Client: The target is septicolysin, with this sequence: MKLAEALNLRADLNKRISQLRMRLLSNAKVQENDVPAEDPEDLITELNQCLIEFEEIIGRINTTNCKTFYNDMSITELLAKRDAMALKASILRDFLVSASEKIDRYSNKEIRILSTVDVRKFQIEVDKISKELRQLDTKLQELNWTTELL

The starting minibinder is: GDLSNLSLDDLDEIFDDADDDDAALQKFAEILSKHYSSEEMKKIFDRMAELLDEANDDLYKNQGTDPEHDRELEREINKRAQRELYRELMNQ

Folding the sequences together gives this model.
């Protein structure tokens, strides 16, 4: 099984577990003299099986990510780098929107409200991060489809 | 591999239906993985990386930068690169 297929299986198990949670909650109580639409014991049995599979696939994915390397970085380290770069880009974009907003209100005393930074310099930095992030995401997709699950 | 079952319209639908650019790339990669070996997939992704840089350089040269429209520009960079990759693969 490829690492990407394991990631898809984990996502599918997550969806099944979420659906079982909702089905359990919907069948937790009934009116007097009624029975639930689905037997909660059957739902719990299915949930337990999904959780066994979920625990196993998470363990194997994490082991694979820690033991697969690209340019001396594990997939785990590459994912951490991606997440940090994405957060930085998001924060700088929000900052640049705020710094670039037109100053449109008051002062009756000719006091100007000015941007604290060179907006163009930071836009260049965001563009650079965005370019590097696309390259990293493309490499991570390659690794997911070219790596066998351990 | 043979991608004859996937049209440009199908690719555009994948892109339009996806929650974000990563989801679109993942779906496109999944389709490619059914038709190409691991060694071929490595070359395909190396080419995708080049096409992303080309699309980035072309779109920024022609449009400039606007923080309010950055998400639209990011989406267009990814879409152009995936469409061009598809065209190159169909010509093999």
């Amino acid at each position: 099984m490829k690492l990407a297929e394991a990631l898809n299986l984990r996502a599918d198990l997550n969806k099944r577990i979420s659906q079982l949670r909702m089905r359990l909650l919907s069948n937790a109580k009934v009116q007097e003299n009624d029975v639930p639409a689905e037997d909660p014991e059957d739902l719990i049995t299915e949930l337990n099986q999904c959780l066994i599979e979920f625990e196993e696939i998470i363990g194997r994915i994490n082991t694979t990510n820690c033991k697969t390397f690209y340019n001396d970085m594990s997939i785990t380290e590459l994912l951490a780098k991606r997440d940090a770069m994405a957060l930085k880009a998001s924060i700088l974009r929000d900052f640049l929107v705020s710094a670039s907003e037109k100053i449109d209100r008051y002062s009756n005393k000719e006091i100007r409200i000015l941007s604290t930074v060179d907006v163009r310099k930071f836009q260049i930095e965001v563009d650079k991060i965005s370019k590097e992030l696309r390259q990293l995401d493309t490499k991570l997709q390659e690794l997911n489809w070219t790596t066998e699950l351990l | 591999g043979d991608l004859s079952n996937l049209s440009l319209d199908d690719l555009d639908e994948i892109f339009d239906d996806a929650d974000d650019d990563d989801a679109a790339l993942q779906k496109f990669a999944e389709i490619l993985s059914k038709h190409y070996s691991s060694e071929e997939m490595k070359k395909i992704f190396d080419r995708m990386a080049e096409l992303l840089d080309e699309a980035n350089d072309d779109l920024y040269k022609n449009q400039g930068t606007d923080p309010e429209h950055d998400r639209e520009l990011e989406r267009e960079i990814n879409k152009r690169a995936q469409r061009e990759l598809y065209r190159e693969l169909m010509n093999q």

Consultant: Every structure and outcome here is a computer prediction, with no lab measurement behind it.

Client: What does L52D + D57R do to the starting binder?

Consultant: It is predicted to be very harmful. Both positions are in helix 3. Leu52 rests against the target's Arg134, and Asp52 keeps that contact while adding a salt bridge. Arg57, however, gives up Asp57's bridge to target Lys131. Losing a hydrophobic side chain or putting positive charge near that lysine could outweigh the new bridge. The starting design remains the parent sequence, against which the next trial is judged.

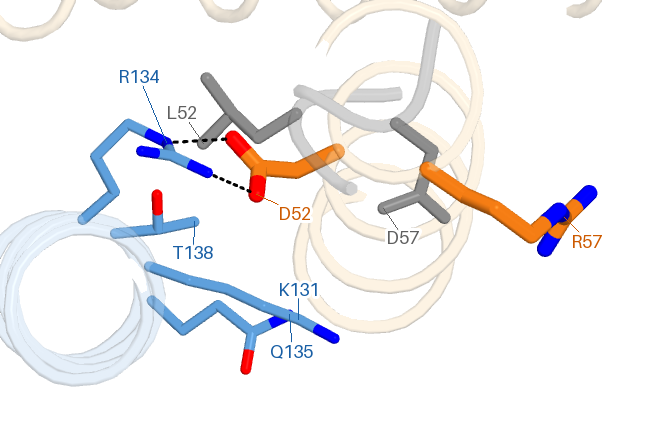
L52D + D57R with target Lys131, Arg134, Gln135 and Thr138, showing old side chains in gray, new ones in orange and target residues in blue. These views use one predicted model apiece and draw its polar contacts as dashes; the text counts only contacts that most of the models share.

Client: What about D22N?

Consultant: This mutation is predicted to be helpful, and it enters the parent sequence. Asp22, in helix 2, sits near the target's Asp137, another negative charge. Asn22 is similar in shape but neutral, and only grazes target Arg82, Asp137 and Gln141. Binder Gln26 also settles against Gln141. The likely benefit is relief from repulsion.

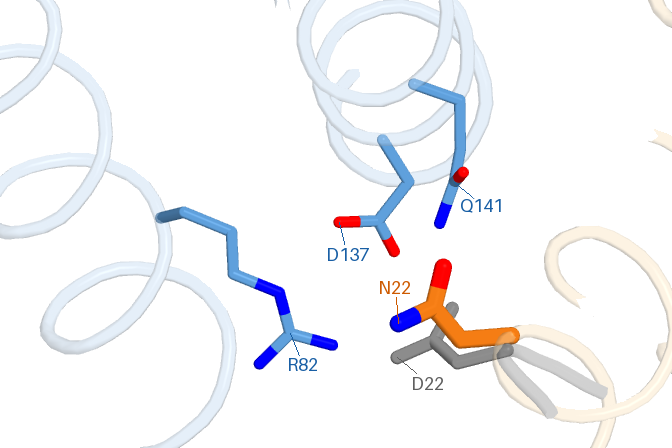
D22N with target Arg82, Asp137 and Gln141.

Client: How does K42E + M48F + R71K fare?

Consultant: The set is predicted to be harmless, with no real gain, so it is left out. In helix 3, Glu42 lies against target Glu142 as Lys42 does, despite the matching charges, and Phe48 takes over Met48's contact with target Thr138. Position 71, in helix 4, makes no lasting contact with either side chain.

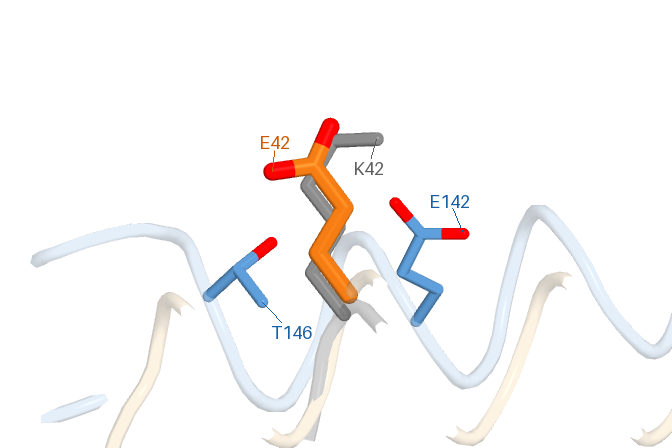
K42E with target Glu142 and Thr146.

Client: And P67M + I77Y?

Consultant: That pair is predicted to be severely harmful and is discarded. The binder's loop residue Pro67 nestles against target Leu96 and Val97, whereas Met67 meets Arg93 and Val97. In helix 4, Ile77 leans on target Arg134, but Tyr77 finds no stable partner, and binder Leu52 loses Arg134 too. The loop may need proline's rigidity, or the aromatic ring may fit poorly beside the arginine.

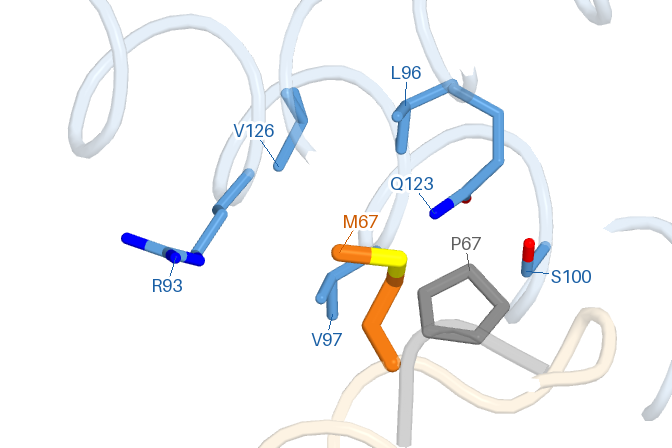
P67M with target Arg93, Leu96, Val97, Ser100, Gln123 and Val126.

Client: What happens with K42R alone?

Consultant: It is predicted to be harmless but no improvement, so Lys42 stays. Arg42 adds a salt bridge to the existing contact with target Glu142, while binder Glu74 loses its bridge to target Arg93. Since glutamate is also tolerated at 42, charge there seems to matter little.

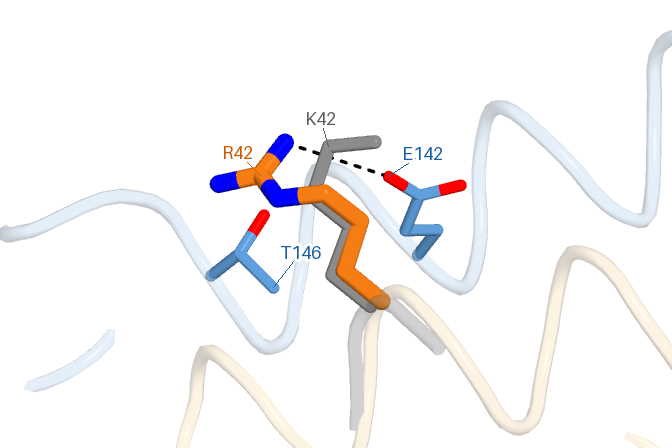
K42R with target Glu142 and Thr146.

Client: What is the effect of T65D + N78L?

Consultant: Together they are predicted to be harmful, and neither is kept. Thr65, in the binder's loop, brushes target Arg120 and Gln123, and Asn78, in helix 4, brushes target Arg134. Neither replacement holds a contact. Such faint interactions do not readily explain the setback.

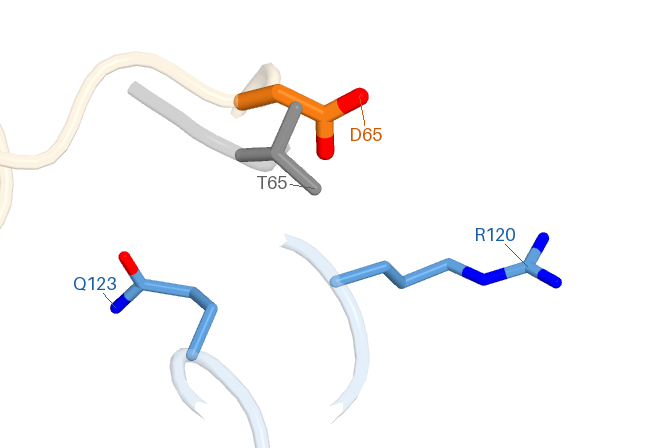
T65D with target Arg120 and Gln123.

Client: How about Q26K + Q63G?

Consultant: This combination is predicted to be helpful, and both mutations join the parent sequence. Lys26, in helix 2, lies against target Gln141 just as Gln26 does, and loop position 63 stays clear of the target. Elsewhere, binder Leu25, Pro67 and Asp70 gain contacts with target Asp137, Val119 and Arg93, respectively, though Asp70 loses its hydrogen bond to Gln123. Lysine may suit the acidic surface nearby, or glycine may ease the loop's turn; the trial cannot separate the two.

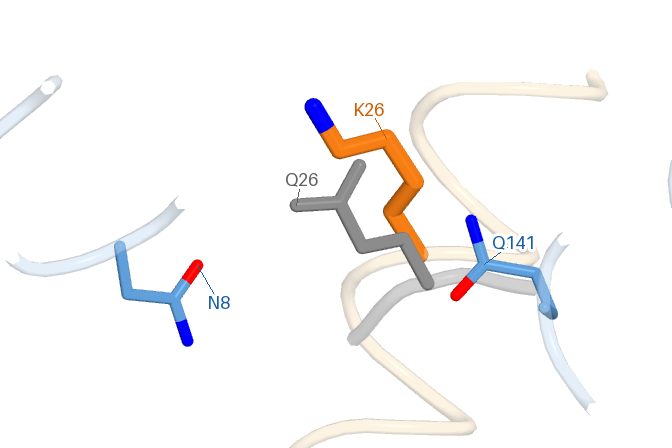
Q26K with target Asn8 and Gln141.

Client: What comes of S33Y + A49N + Y60H?

Consultant: The trio is predicted to be harmful and is not adopted. Tyr33, in helix 2, keeps serine's contact with target Trp145 and also reaches Lys2. In helix 3, Asn49 trades alanine's backbone hydrogen bond with target Gln135 for a hydrogen bond to Thr138. His60 still touches target Asp127 but lacks tyrosine's hydrogen bond to it. Binder Ser38 also loses its bond to Trp145's backbone. Larger side chains at 33 and 49 may nudge the helices out of place, or the bond from Tyr60 may be missed.

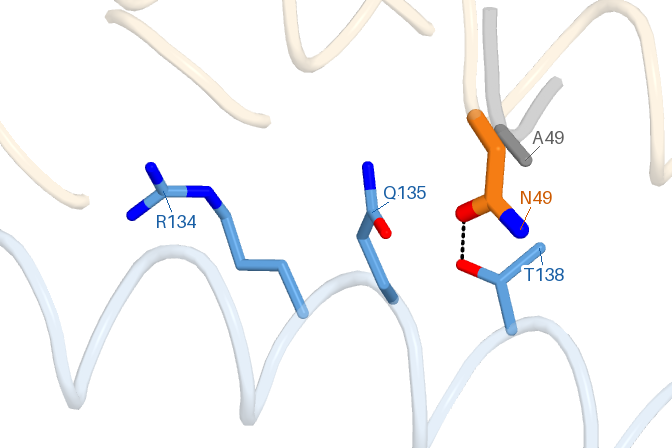
A49N with target Arg134, Gln135 and Thr138.

Client: And E30D + S33G + E74D?

Consultant: These are predicted to be helpful, so the parent sequence takes all three. In helix 2, Asp30 keeps glutamate's contact with target Trp145 and adds a hydrogen bond to Asn8, while Gly33 only skims Trp145. Binder Lys26 now bonds to Asn8 too, and Ala29 makes a backbone hydrogen bond with Trp145. In helix 4, Asp74 retains the salt bridge to target Arg134 but gives up Glu74's links to Arg93 and Ser130. Binder Asp46 and Asp57 lose their bridges to target Lys139 and Lys131. Shorter side chains may let helix 2 sit more snugly, though no single mutation can be credited.

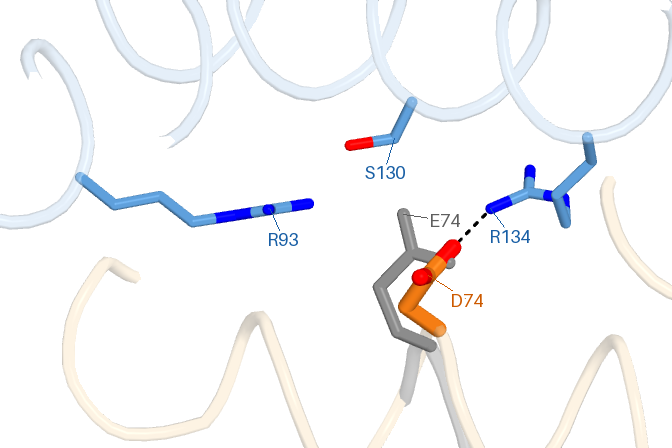
E74D with target Arg93, Ser130 and Arg134.

Client: What does N62E do?

Consultant: It is predicted to be harmless, changing essentially nothing, and Asn62 stays. Neither side chain at this helix 3 position engages the target, so the added charge presumably has little to act on.

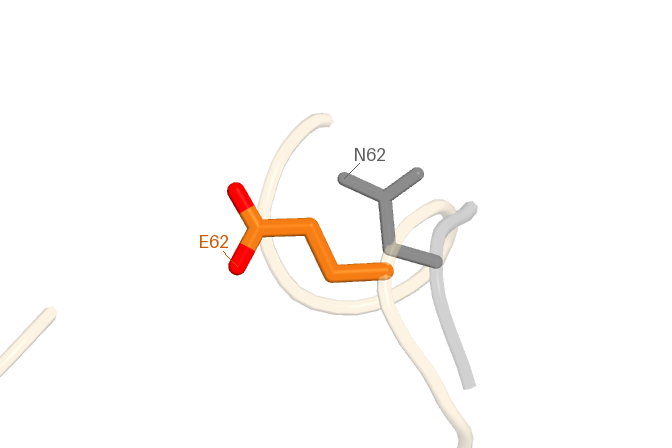
N62E, with no target residue near enough to be drawn.

Client: How does F45A + N56D + R75H turn out?

Consultant: It is predicted to be very harmful and is dropped. The variant has no reliable docked arrangement, so its contacts are unknown. In the parent sequence, Phe45 in helix 3 spans target Thr138, Gln141 and Glu142, a surface alanine is too small to cover. Binder Asn56 touches target Lys131 and hydrogen-bonds to Arg134, while Arg75, in helix 4, has no consistent partner. The missing ring is a plausible cause.

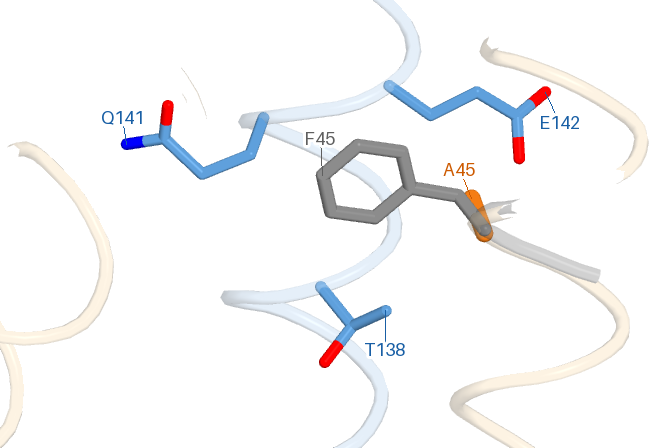
F45A laid onto the parent sequence's pose, with target Thr138, Gln141 and Glu142.

Client: What about N56D + D70S?

Consultant: This pair is predicted to be harmless, without benefit, and is not carried forward. Asp56 replaces the hydrogen bond to target Arg134 with a salt bridge. In helix 4, Ser70 exchanges aspartate's bridge to target Arg93 for a hydrogen bond, keeps the bond to Gln123 and removes a negative charge near Asp127. Those changes may balance out. Tolerance of N56D here adds to the suspicion on F45A in the previous trial.

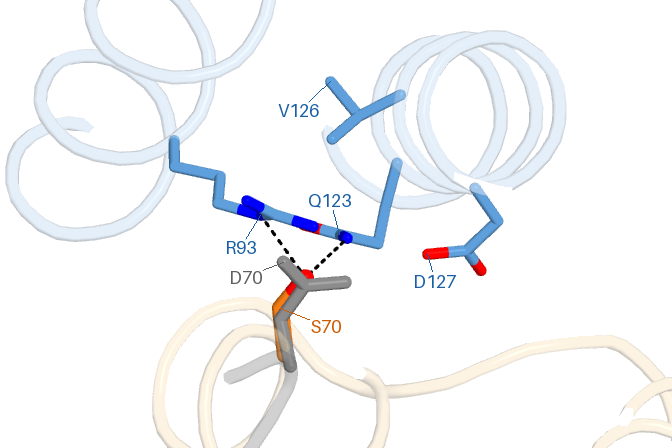
D70S with target Arg93, Gln123, Val126 and Asp127.

Client: And K42A + L52V + I77K?

Consultant: That set is predicted to be harmful, leaving the parent sequence as it is. Position 42 makes only glancing contact with target Glu142 and Thr146, before and after. Val52 still meets target Arg134 and adds Gln135. Lys77 also stays against Arg134, but brings a positive charge where isoleucine has none. That repulsion is a likely contributor, and the shorter valine may be another.

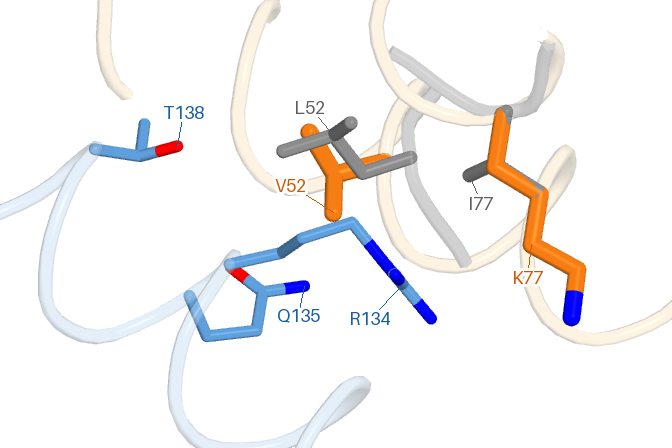
L52V + I77K with target Arg134, Gln135 and Thr138.

Client: What is the outcome for L52I + D74V + I77F?

Consultant: The combination is predicted to be highly harmful and is set aside. All three positions border target Arg134. Ile52 keeps that contact and adds Thr138, Val74 touches the arginine but cannot form aspartate's salt bridge, and Phe77 loses hold of it, as Tyr77 does. The arginine seems to prefer an acid at its tip and well-fitted aliphatic groups alongside.

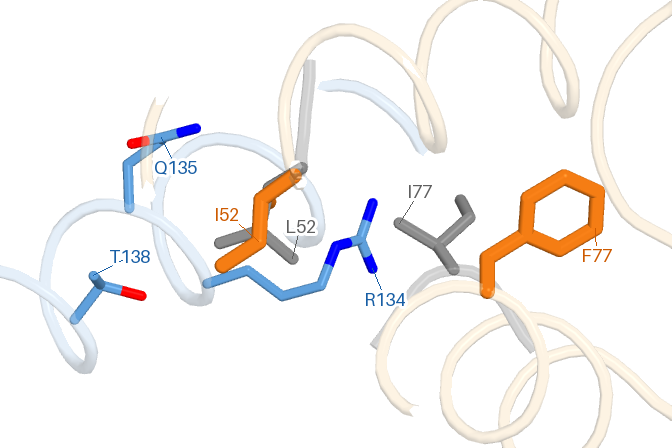
L52I + I77F with target Arg134, Gln135 and Thr138.

Client: How about K26A + G33E + F45L?

Consultant: It is predicted to be very harmful, with no trustworthy placement on the target, and is not kept. Judging from the parent sequence, Ala26 cannot supply lysine's hydrogen bond to target Asn8, Glu33 adds bulk and charge beside Trp145, and Leu45 offers less surface to Thr138, Gln141 and Glu142 than phenylalanine. Both variants lacking Phe45 lose a dependable pose, though each carries other mutations.

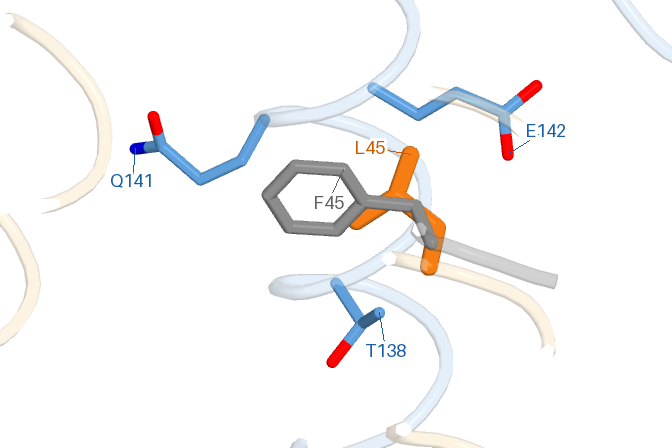
F45L laid onto the parent sequence's pose, with target Thr138, Gln141 and Glu142.

Client: Which design is best overall?

Consultant: The one carrying D22N + Q26K + E30D + S33G + Q63G + E74D. Its interface is confidently modelled, and it is predicted to be far better than the start. Its sequence is: GDLSNLSLDDLDEIFDDADDDNAALKKFADILGKHYSSEEMKKIFDRMAELLDEANDDLYKNGGTDPEHDRELDREINKRAQRELYRELMNQ

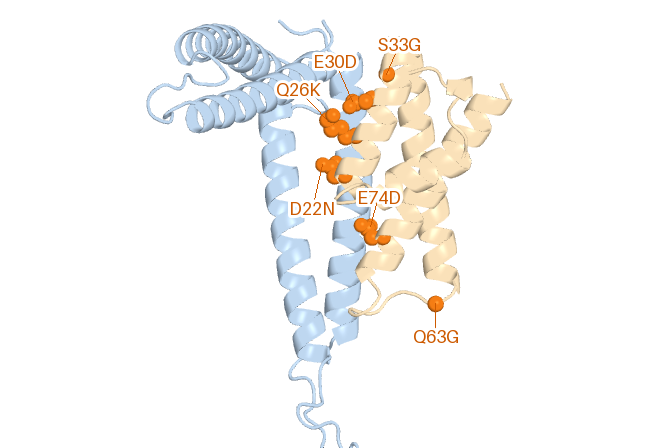
The final complex, with the target in pale blue, the binder in pale orange and side chains that differ from the start as orange spheres.

Client: So what does this target want from a binder?

Consultant: The predictions favor hydrophobic cover along the target helix running from Arg134 to Trp145: binder Phe45 over Thr138, Gln141 and Glu142, flanked by Leu25, Met41 and Met48. Around target Arg134, they favor aliphatic Leu52 and Ile77, an acid at 74, and asparagine or aspartate at 56. Binder Pro67 covers target Leu96 and Val97, Tyr60 bonds to target Asp127, and aspartate or serine at 70 meets Arg93.

In helix 2, they favor neutral asparagine at 22 near target Asp137, Lys26 and Asp30 bonding to target Asn8, and a small residue at 33 beside Trp145. Charge at binder positions 42 and 62 appears flexible.

The changes to avoid are shrinking Phe45, replacing Leu52, putting an aromatic or positive residue at 77, and enlarging position 33, although these warnings all come from combined mutations. Extra salt bridges alone do not promise tighter predicted binding; fit and freedom from repulsion appear to count for more.